The target was an ATP-binding cassette domain-containing protein from an unclassified Spiroplasma.

Target sequence: MKINMNKKISDFFQININDLEISENEIIGVMGANGSGKTTFLRLLSNNFKSSKNVKVDQNYSYCILQQISDFGLVKLVDLVIMFNNLNKKNIDINKFFDNYDLLPFKEAYFIKLSPGQQQRFKFMLIQLFKTDILILDETFNFLDSAWKNKLLNDIKEIKNNYKNLFIIDHDLEKIKQICNRIICFKNGEIVIDSKDVNSINQIDIDNILVK

Starting minibinder sequence: MSKKDKNKRKVIIIAHFYLIVKKDPKIEKKIKEFVKKEDISEKDIEEFMEKVKEKHEKRLKEFNEELKK

Modelled complex:
Amino acid sequence: MKINMNKKISDFFQININDLEISENEIIGVMGANGSGKTTFLRLLSNNFKSSKNVKVDQNYSYCILQQISDFGLVKLVDLVIMFNNLNKKNIDINKFFDNYDLLPFKEAYFIKLSPGQQQRFKFMLIQLFKTDILILDETFNFLDSAWKNKLLNDIKEIKNNYKNLFIIDHDLEKIKQICNRIICFKNGEIVIDSKDVNSINQIDIDNILVK
Amino acid sequence: MSKKDKNKRKVIIIAHFYLIVKKDPKIEKKIKEFVKKEDISEKDIEEFMEKVKEKHEKRLKEFNEELKK
């Protein structure tokens, strides 16, 4: 996938990316301060239906985007799975599907009653009902304790090869190094680090970028 | 469960589907057909999507304030 983005977002912010090439099987950690362009990059990438003068992407991929916050309200887990399954016209064994994610006891529970970690695991389960080219994980470890972070890290490792590419926005360099084979860092709407040698990137390099 | 409550649940689910899956024309067509068949308000879906985005921004603000401690 070859990407060019040269788009003014507001009077005070522009994204500029020239000749970014992403090969299949790249698992990319995306880092940067809030307002650096990391989320804007992924939003433009995932919502661009056709190439334009300002945004050019040579592939027409589908995207699945997982964010930390969801508001399913008082909707039961099984009702979410049934409806998504019906929209995709899949014929899955619902009980086996829940059992595979260790959520079978919670099938009839409301989403809001789950722990934050269980809520995030359920979202990983839910996205398996879709077959997309790209997966984007946007701050999926925020608000979680160390035990749950490690469980979800393993969940990501199990699914990462189901996609052509995976993008992970996170602030934790050590988690990024465990999952990703490429790191891209944003500052002021530009890529300031792009490395396929994730082990060569140290915390000092990242701290210098995160300081505005 | 009333018809209004069932429709609210469908709005919630469809709104999250639009937030999760992007640029998949086959699935987008199926959703539009379902929304029309079930007479689900597209305005209600859009309003709920905005509510989810606002809740996300509020939670990030609270998280950033907790990190200052």

All structures and binding outcomes described here were computational predictions, and none was measured.

## Trial 1: position 13

The predicted outcome of I13L was a gain in binding over the starting design. In the binder's first helix, Ile13 had rested against the target's Val75, Leu80, Met83 and Phe84. Leucine kept Leu80 and Met83, gave up the others and reached Asp79. The binder's Ile20 meanwhile gained contact with the target's Phe72, Phe84 and Phe130, although binder residues 9, 10 and 12 lost contacts. Moving the side-chain branch may have let the helix settle better against this aromatic patch. The variant became the current lead.

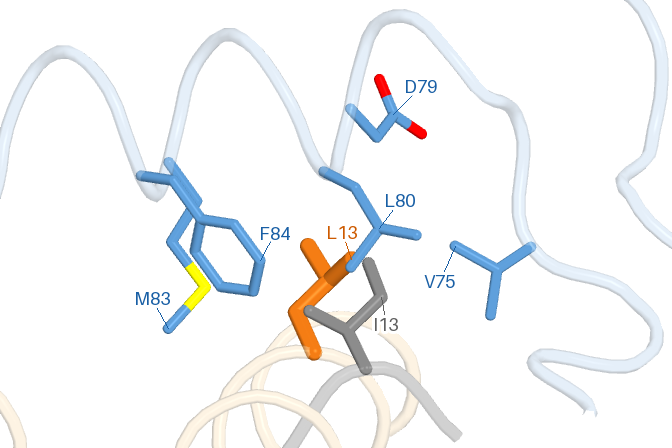
I13L beside the target's Val75, Asp79, Leu80, Met83 and Phe84, with the old side chain gray, the new one orange and target residues blue. Throughout, dashed lines are the polar contacts of just the one model drawn; only those that persist from model to model count as bonds in the text.

## Trial 2: position 10

The predicted effect of K10Y was much weaker binding. Neither lysine nor tyrosine at this first-helix position held a lasting contact with the target. The helix gained some contacts elsewhere, but the binder's His56 and Arg59, in the third helix, lost hydrogen bonds to the backbone of the target's Asp71 and Ile69. Those distant losses may have mattered, though how tyrosine caused them was unclear. The replacement was discarded.

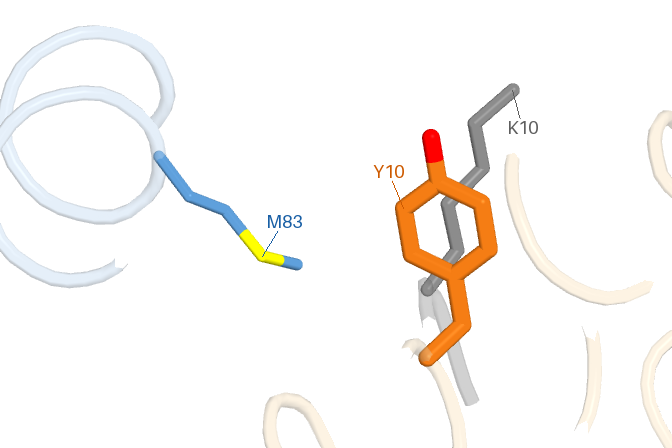
K10Y near the target's Met83.

## Trial 3: position 63

F63M appeared neutral in the predictions. Late in the binder's third helix, Phe63 had lain against the target's Gln68 and Glu139, whereas methionine only grazed Gln68 and Ile69. The binder's Arg59 and Asn64 also lost contacts, while its Lys23 gained one with the target's Ser46. An aromatic ring seemed dispensable at this largely polar edge. The current lead was retained.

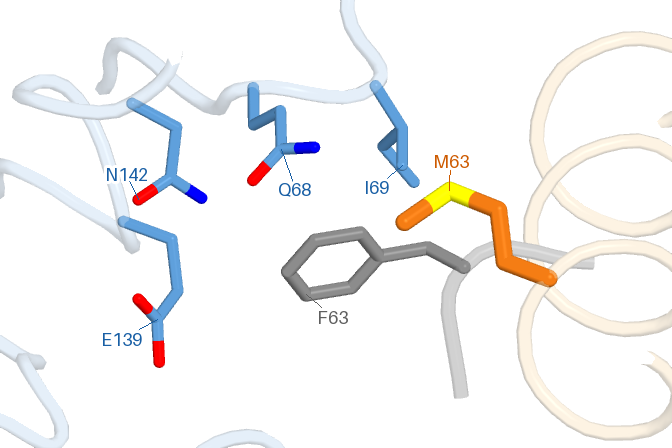
F63M with the target's Gln68, Ile69, Glu139 and Asn142.

## Trial 4: positions 17, 22 and 63

For the F17L+K22P+F63K variant, predicted affinity fell steeply, and no reliable bound arrangement emerged. The binder's Phe17 had sat among the target's Met83, Phe84, Leu87 and Phe130, a hydrophobic patch that leucine might fill less well. Lys22, in the loop after the first helix, had formed a backbone hydrogen bond with the target's Tyr63. Proline lacks an amide hydrogen and restricts the backbone, so it could have upset that pairing. With Phe63 also replaced, no single cause could be assigned, and the set was dropped.

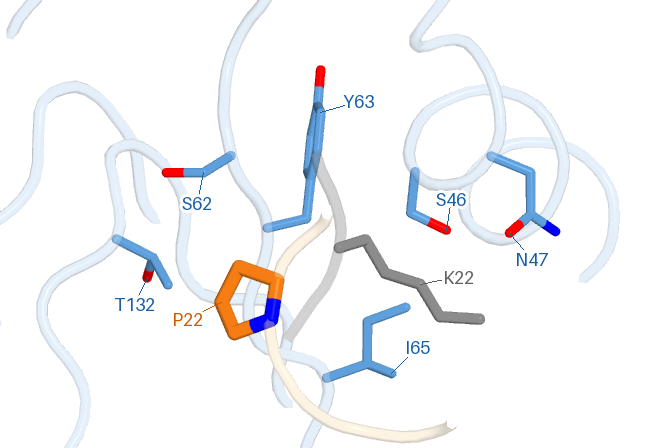
K22P with the target's Ser46, Ser62, Tyr63 and Ile65.

## Trial 5: positions 14, 16 and 23

I14L+H16Y+K23N was modelled as probably a worse binder. In the first helix, Leu14 met the target's Met83 more faintly than isoleucine had, while Tyr16 kept histidine's hydrogen bond to the backbone of the target's Phe72 and spread onto Ile69 and Asp71. In the loop, Asn23 bonded to the target's Asn48 but lost lysine's hydrogen bonds to the Leu45 and Asn48 backbone. The binder's His56 also lost its hold on the target's Ser70 and Asp71, perhaps crowded by the tyrosine. None of the replacements was kept.

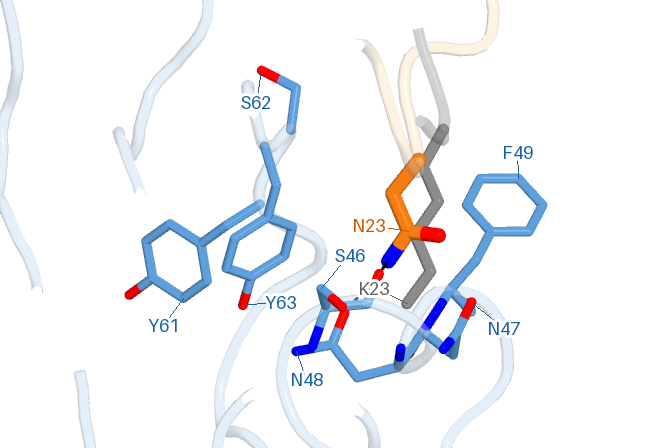
K23N with the target's Ser46, Asn47, Asn48, Phe49 and Tyr63.

## Trial 6: positions 12 and 17

The computed verdict on I12K+F17Y was a probable gain in affinity. Both positions lay in the first helix. Ile12 had only brushed the target's Val75, whereas lysine lay against it, presumably through its hydrocarbon stem. Tyr17 preserved phenylalanine's contacts with the target's Met83, Phe84 and Leu87 but lost Phe130, and the binder's Ile14 lost Met83. A ring with a polar tip may have suited a hydrophobic patch bordered by the target's Asn88, but the contacts did not clearly explain the gain. Both replacements entered the current lead.

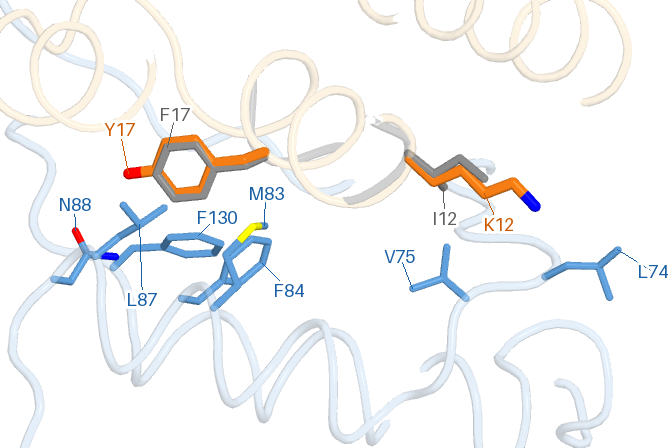
I12K and F17Y with the target's Val75, Met83, Phe84, Leu87, Asn88 and Phe130.

## Trial 7: positions 16, 30 and 56

The predicted outcome of H16N+K30E+H56N was a loss of binding. Asn16 retained the hydrogen bond to the target's Phe72 backbone. In the second helix, Glu30 turned a like-charge approach to the target's Lys89 into a salt bridge. Asn56 hydrogen-bonded to the target's Ser70 in place of Asp71, and the binder's Arg59 lost its salt bridge to Asp71. The disturbance around this target loop may have outweighed the new charge pair. The current lead stood.

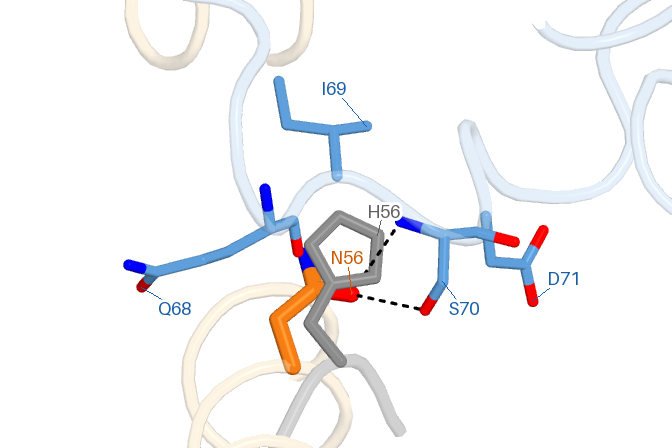
H56N with the target's Gln68, Ile69, Ser70 and Asp71.

## Trial 8: positions 20, 30 and 62

The expected effect of I20M+K30R+E62L was stronger binding. At the end of the first helix, Met20 kept the backbone hydrogen bond to the target's Ile65 and the contacts with Phe72 and Phe130, exchanging Leu66 and Phe84 for Leu126. Arg30 remained near the target's positive Lys89, but now leaned on it and on Leu87 and hydrogen-bonded to the Leu87 backbone. Position 62, in the third helix, stayed clear of the target. Methionine's flexible reach and arginine's hydrogen bond were both plausible contributors, though neither was tested alone. All three replacements were carried forward.

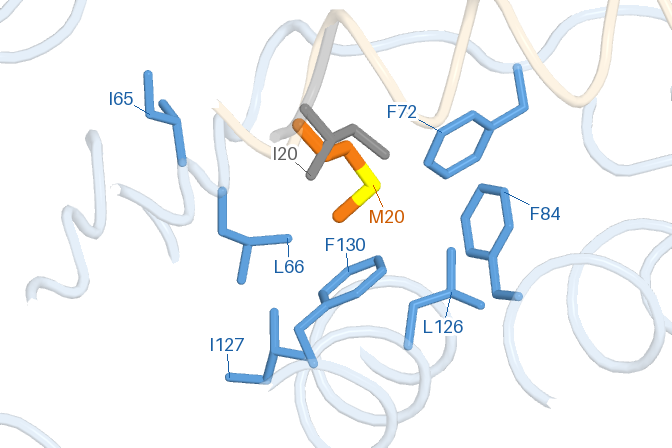
I20M with the target's Ile65, Leu66, Phe72, Phe84, Leu126 and Phe130.

## Trial 9: position 56

H56L appeared to compromise predicted binding severely. The binder's His56 had touched the target's Ile69 and Ser70 and hydrogen-bonded to the Asp71 backbone. Leucine, whose side chain cannot form hydrogen bonds, kept only Ile69. The binder's Arg59 also lost its salt bridge to Asp71 and its bond to the Ile69 backbone, and new first-helix contacts did not compensate. Histidine thus seemed to support a polar network along this target loop, and it stayed in place.

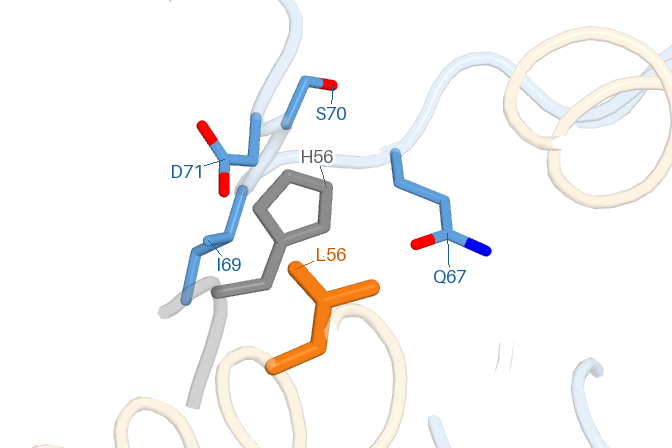
H56L with the target's Gln67, Ile69, Ser70 and Asp71.

## Trial 10: position 31

For the I31F variant, predicted affinity fell sharply, and the binder could not be placed on the target with confidence. Ile31, in the second helix, had rested on the target's Leu87. Phenylalanine was also hydrophobic, but its larger, rigid ring may not have fitted there, or may have disturbed the binder's own fold. Isoleucine was retained.

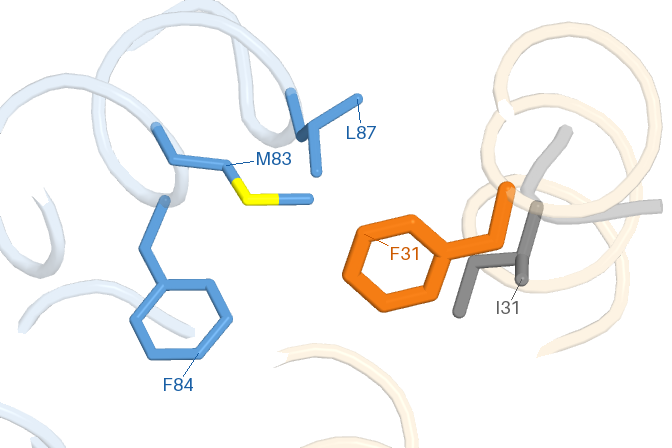
I31F near the target's Met83, Phe84 and Leu87.

## Trial 11: positions 23, 60 and 69

K23N+L60R+K69N was modelled as probably a neutral change. Lys23 had stretched across the target's Ser46 to Phe49 and Tyr63. Asparagine kept only Phe49 but found a hydrogen bond to the target's Tyr61 backbone. In the third helix, Arg60 touched the target's Ile69 as leucine had, and the binder's terminal residue 69 stayed out of contact. This tolerance suggested that K23N alone had not caused the loss in trial 5. The current lead was unchanged.

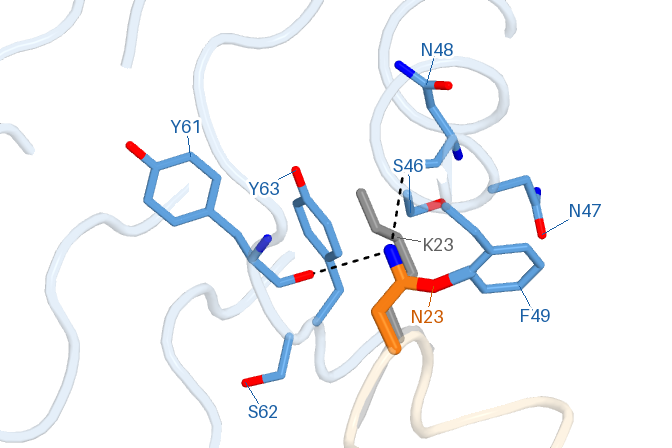
K23N with the target's Ser46, Asn48, Phe49, Tyr61 and Tyr63.

## Trial 12: positions 16, 30 and 63

The computed verdict on H16L+R30D+F63N was a large probable loss in affinity. Leu16 added hydrophobic contact with the target's Val75 and Leu80 but lost the hydrogen bond to the Phe72 backbone. The shorter Asp30 and Asn63 both fell out of contact, so aspartate gained nothing from the target's oppositely charged Lys89. The binder's Tyr17 also lost a hydrogen bond to the target's Asn88. The damage was plausibly cumulative, and the set was discarded.

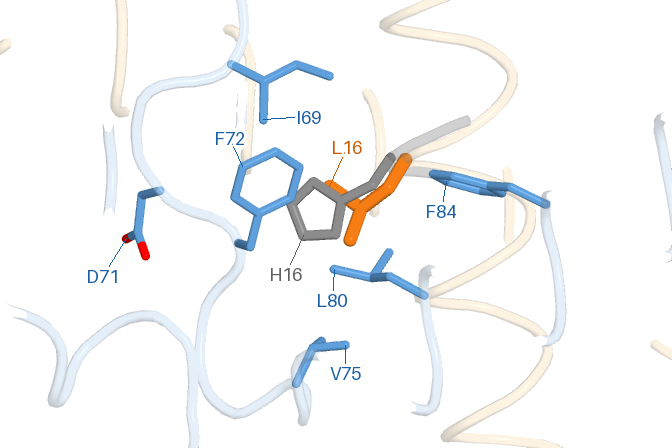
H16L with the target's Asp71, Phe72, Val75 and Leu80.

## Trial 13: positions 60, 63 and 65

The predicted outcome of L60R+F63P+E65L was no real change in binding. All three lay in the third helix. Arg60 kept contact with the target's Ile69 and formed a salt bridge to Asp138, but approached the like-charged Arg43. Pro63 gave up all of phenylalanine's contacts, and position 65 had none before or after. Gains and losses may have cancelled, or this end of the helix may have contributed little. The variant was not adopted.

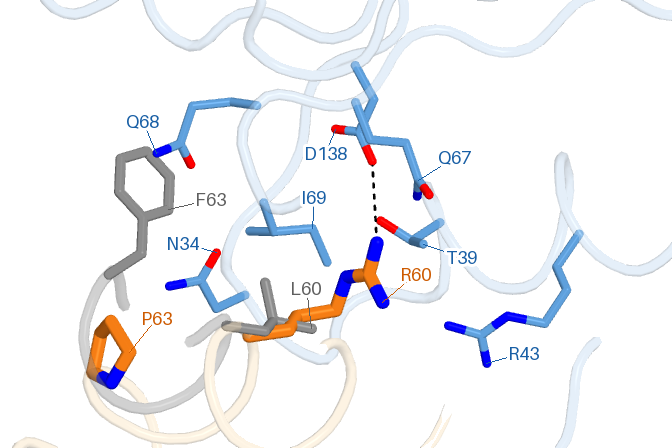
L60R and F63P with the target's Arg43, Gln68, Ile69 and Asp138.

## Trial 14: positions 22 and 56

The predicted effect of K22P+H56L was far weaker binding, with no dependable model of the complex. The replacements put at risk the hydrogen bonds from the binder's Lys22 and His56 to the backbone of the target's Tyr63 and Asp71, respectively. H56L alone had been very damaging but had still yielded a bound structure, so proline probably added harm. Neither was kept.

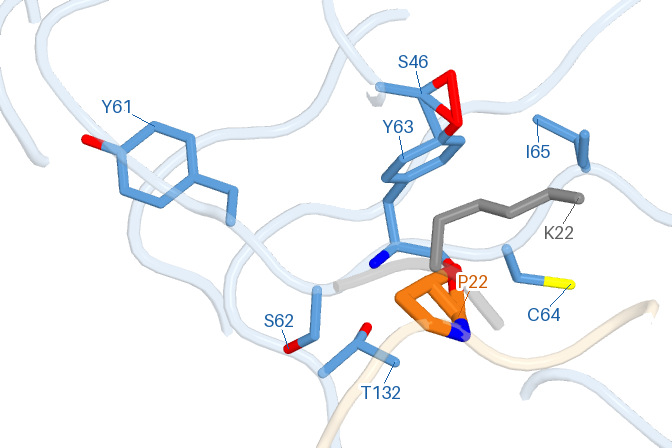
K22P with the target's Ser46, Ser62, Tyr63, Cys64 and Ile65.

## Trial 15: positions 30 and 56

R30I+H56Y appeared to compromise binding in the predictions. Ile30 only skimmed the target's Leu87 and Lys89 and could not supply arginine's hydrogen bond. Tyr56 preserved the bond to the target's Asp71 backbone but lost Ile69, and the binder's Arg9 lost its salt bridge to the target's Asp79. Either replacement could have been responsible, but keeping the Asp71 bond was not enough to match the current lead, which remained.

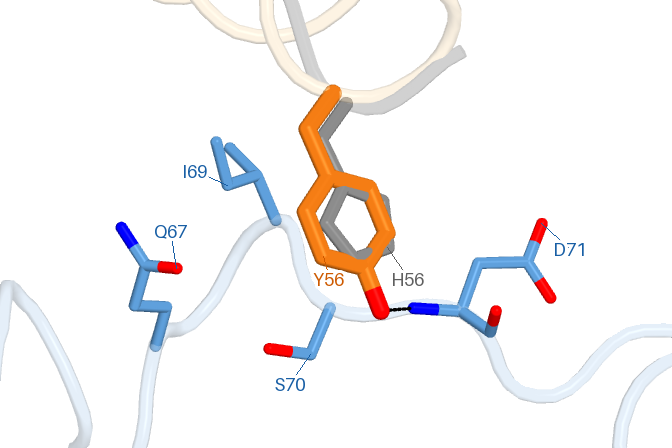
H56Y with the target's Gln67, Ile69, Ser70 and Asp71.

## Trial 16: position 9

For the R9L variant, predicted affinity stayed level. Early in the binder's first helix, Arg9 had formed a salt bridge with the target's Asp79, and leucine simply rested against that residue. The ion pair seemed to add little, as is common where water competes for the charges. Arginine was retained.

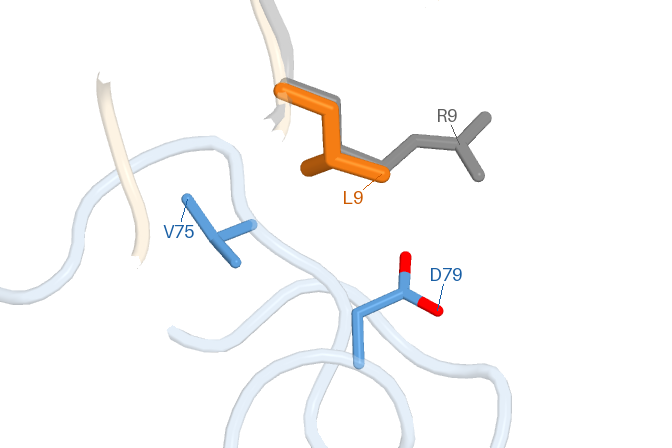
R9L with the target's Val75 and Asp79.

## Trial 17: positions 27, 59 and 64

I27W+R59Y+N64H was modelled as probably a much worse binder, and no trustworthy bound structure was obtained. In the second helix, Ile27 had touched the target's Asn88, where tryptophan may have been too bulky. In the third, Tyr59 could not reproduce arginine's salt bridge to the target's Asp71, and His64 displaced an asparagine bonded to the target's Asn34. Their effects could not be separated, and all were dropped.

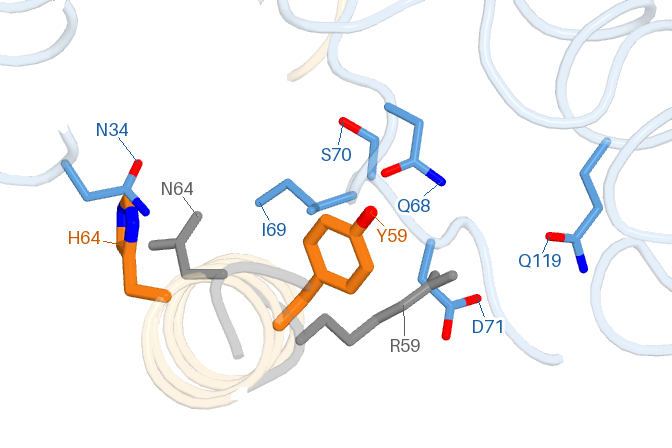
R59Y and N64H, with the variant laid onto the earlier design's pose, near the target's Asn34, Ile69, Ser70 and Asp71.

## The final design and the target's preferences

The best design came from trial 8 and carried I12K+I13L+F17Y+I20M+K30R+E62L. It was predicted to bind far better than the starting design, through a confidently modelled interface.

Final sequence: MSKKDKNKRKVKLIAHYYLMVKKDPKIEKRIKEFVKKEDISEKDIEEFMEKVKEKHEKRLKLFNEELKK

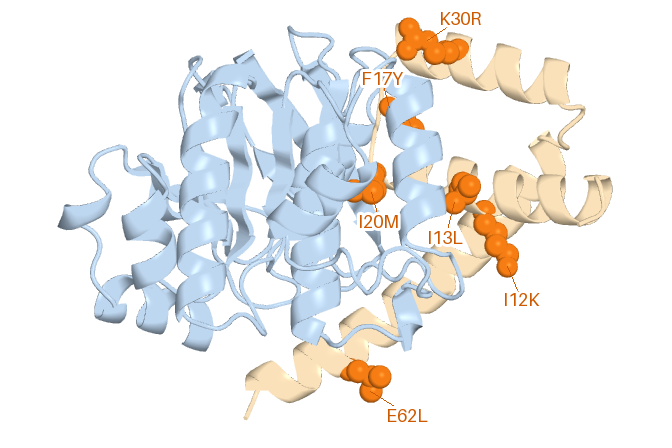
The whole final complex, with the target pale blue, the binder pale orange and side chains that differ from the start as orange spheres.

The predictions favored well-fitted, largely hydrophobic side chains over the target's Phe72, Leu80, Met83, Phe84, Leu87, Leu126 and Phe130. The binder supplied Leu13, Tyr17, Met20 and Ile31, with Tyr17 also hydrogen-bonding to the target's Asn88. Of the gains, only that from Leu13 was isolated.

Around this patch, the predictions favored hydrogen bonds to the target's exposed backbone. The binder's main chain at positions 20 and 22 paired with the target's Ile65 and Tyr63. The binder's His16 bonded to Phe72, its Arg30 to Leu87, and its His56 and Arg59 to the loop from Ile69 to Asp71, where Arg59 also formed a salt bridge. Binder positions 9, 23, 60 and 63 tolerated the alternatives seen in neutral trials, and added salt bridges did not by themselves ensure a predicted gain.

The clearest things to avoid were leucine at binder position 56, phenylalanine at 31 and tyrosine at 10, each strongly disfavored on its own. Proline at 22 and any replacement of His16 or His56 within a larger set also accompanied predicted losses every time they were tried.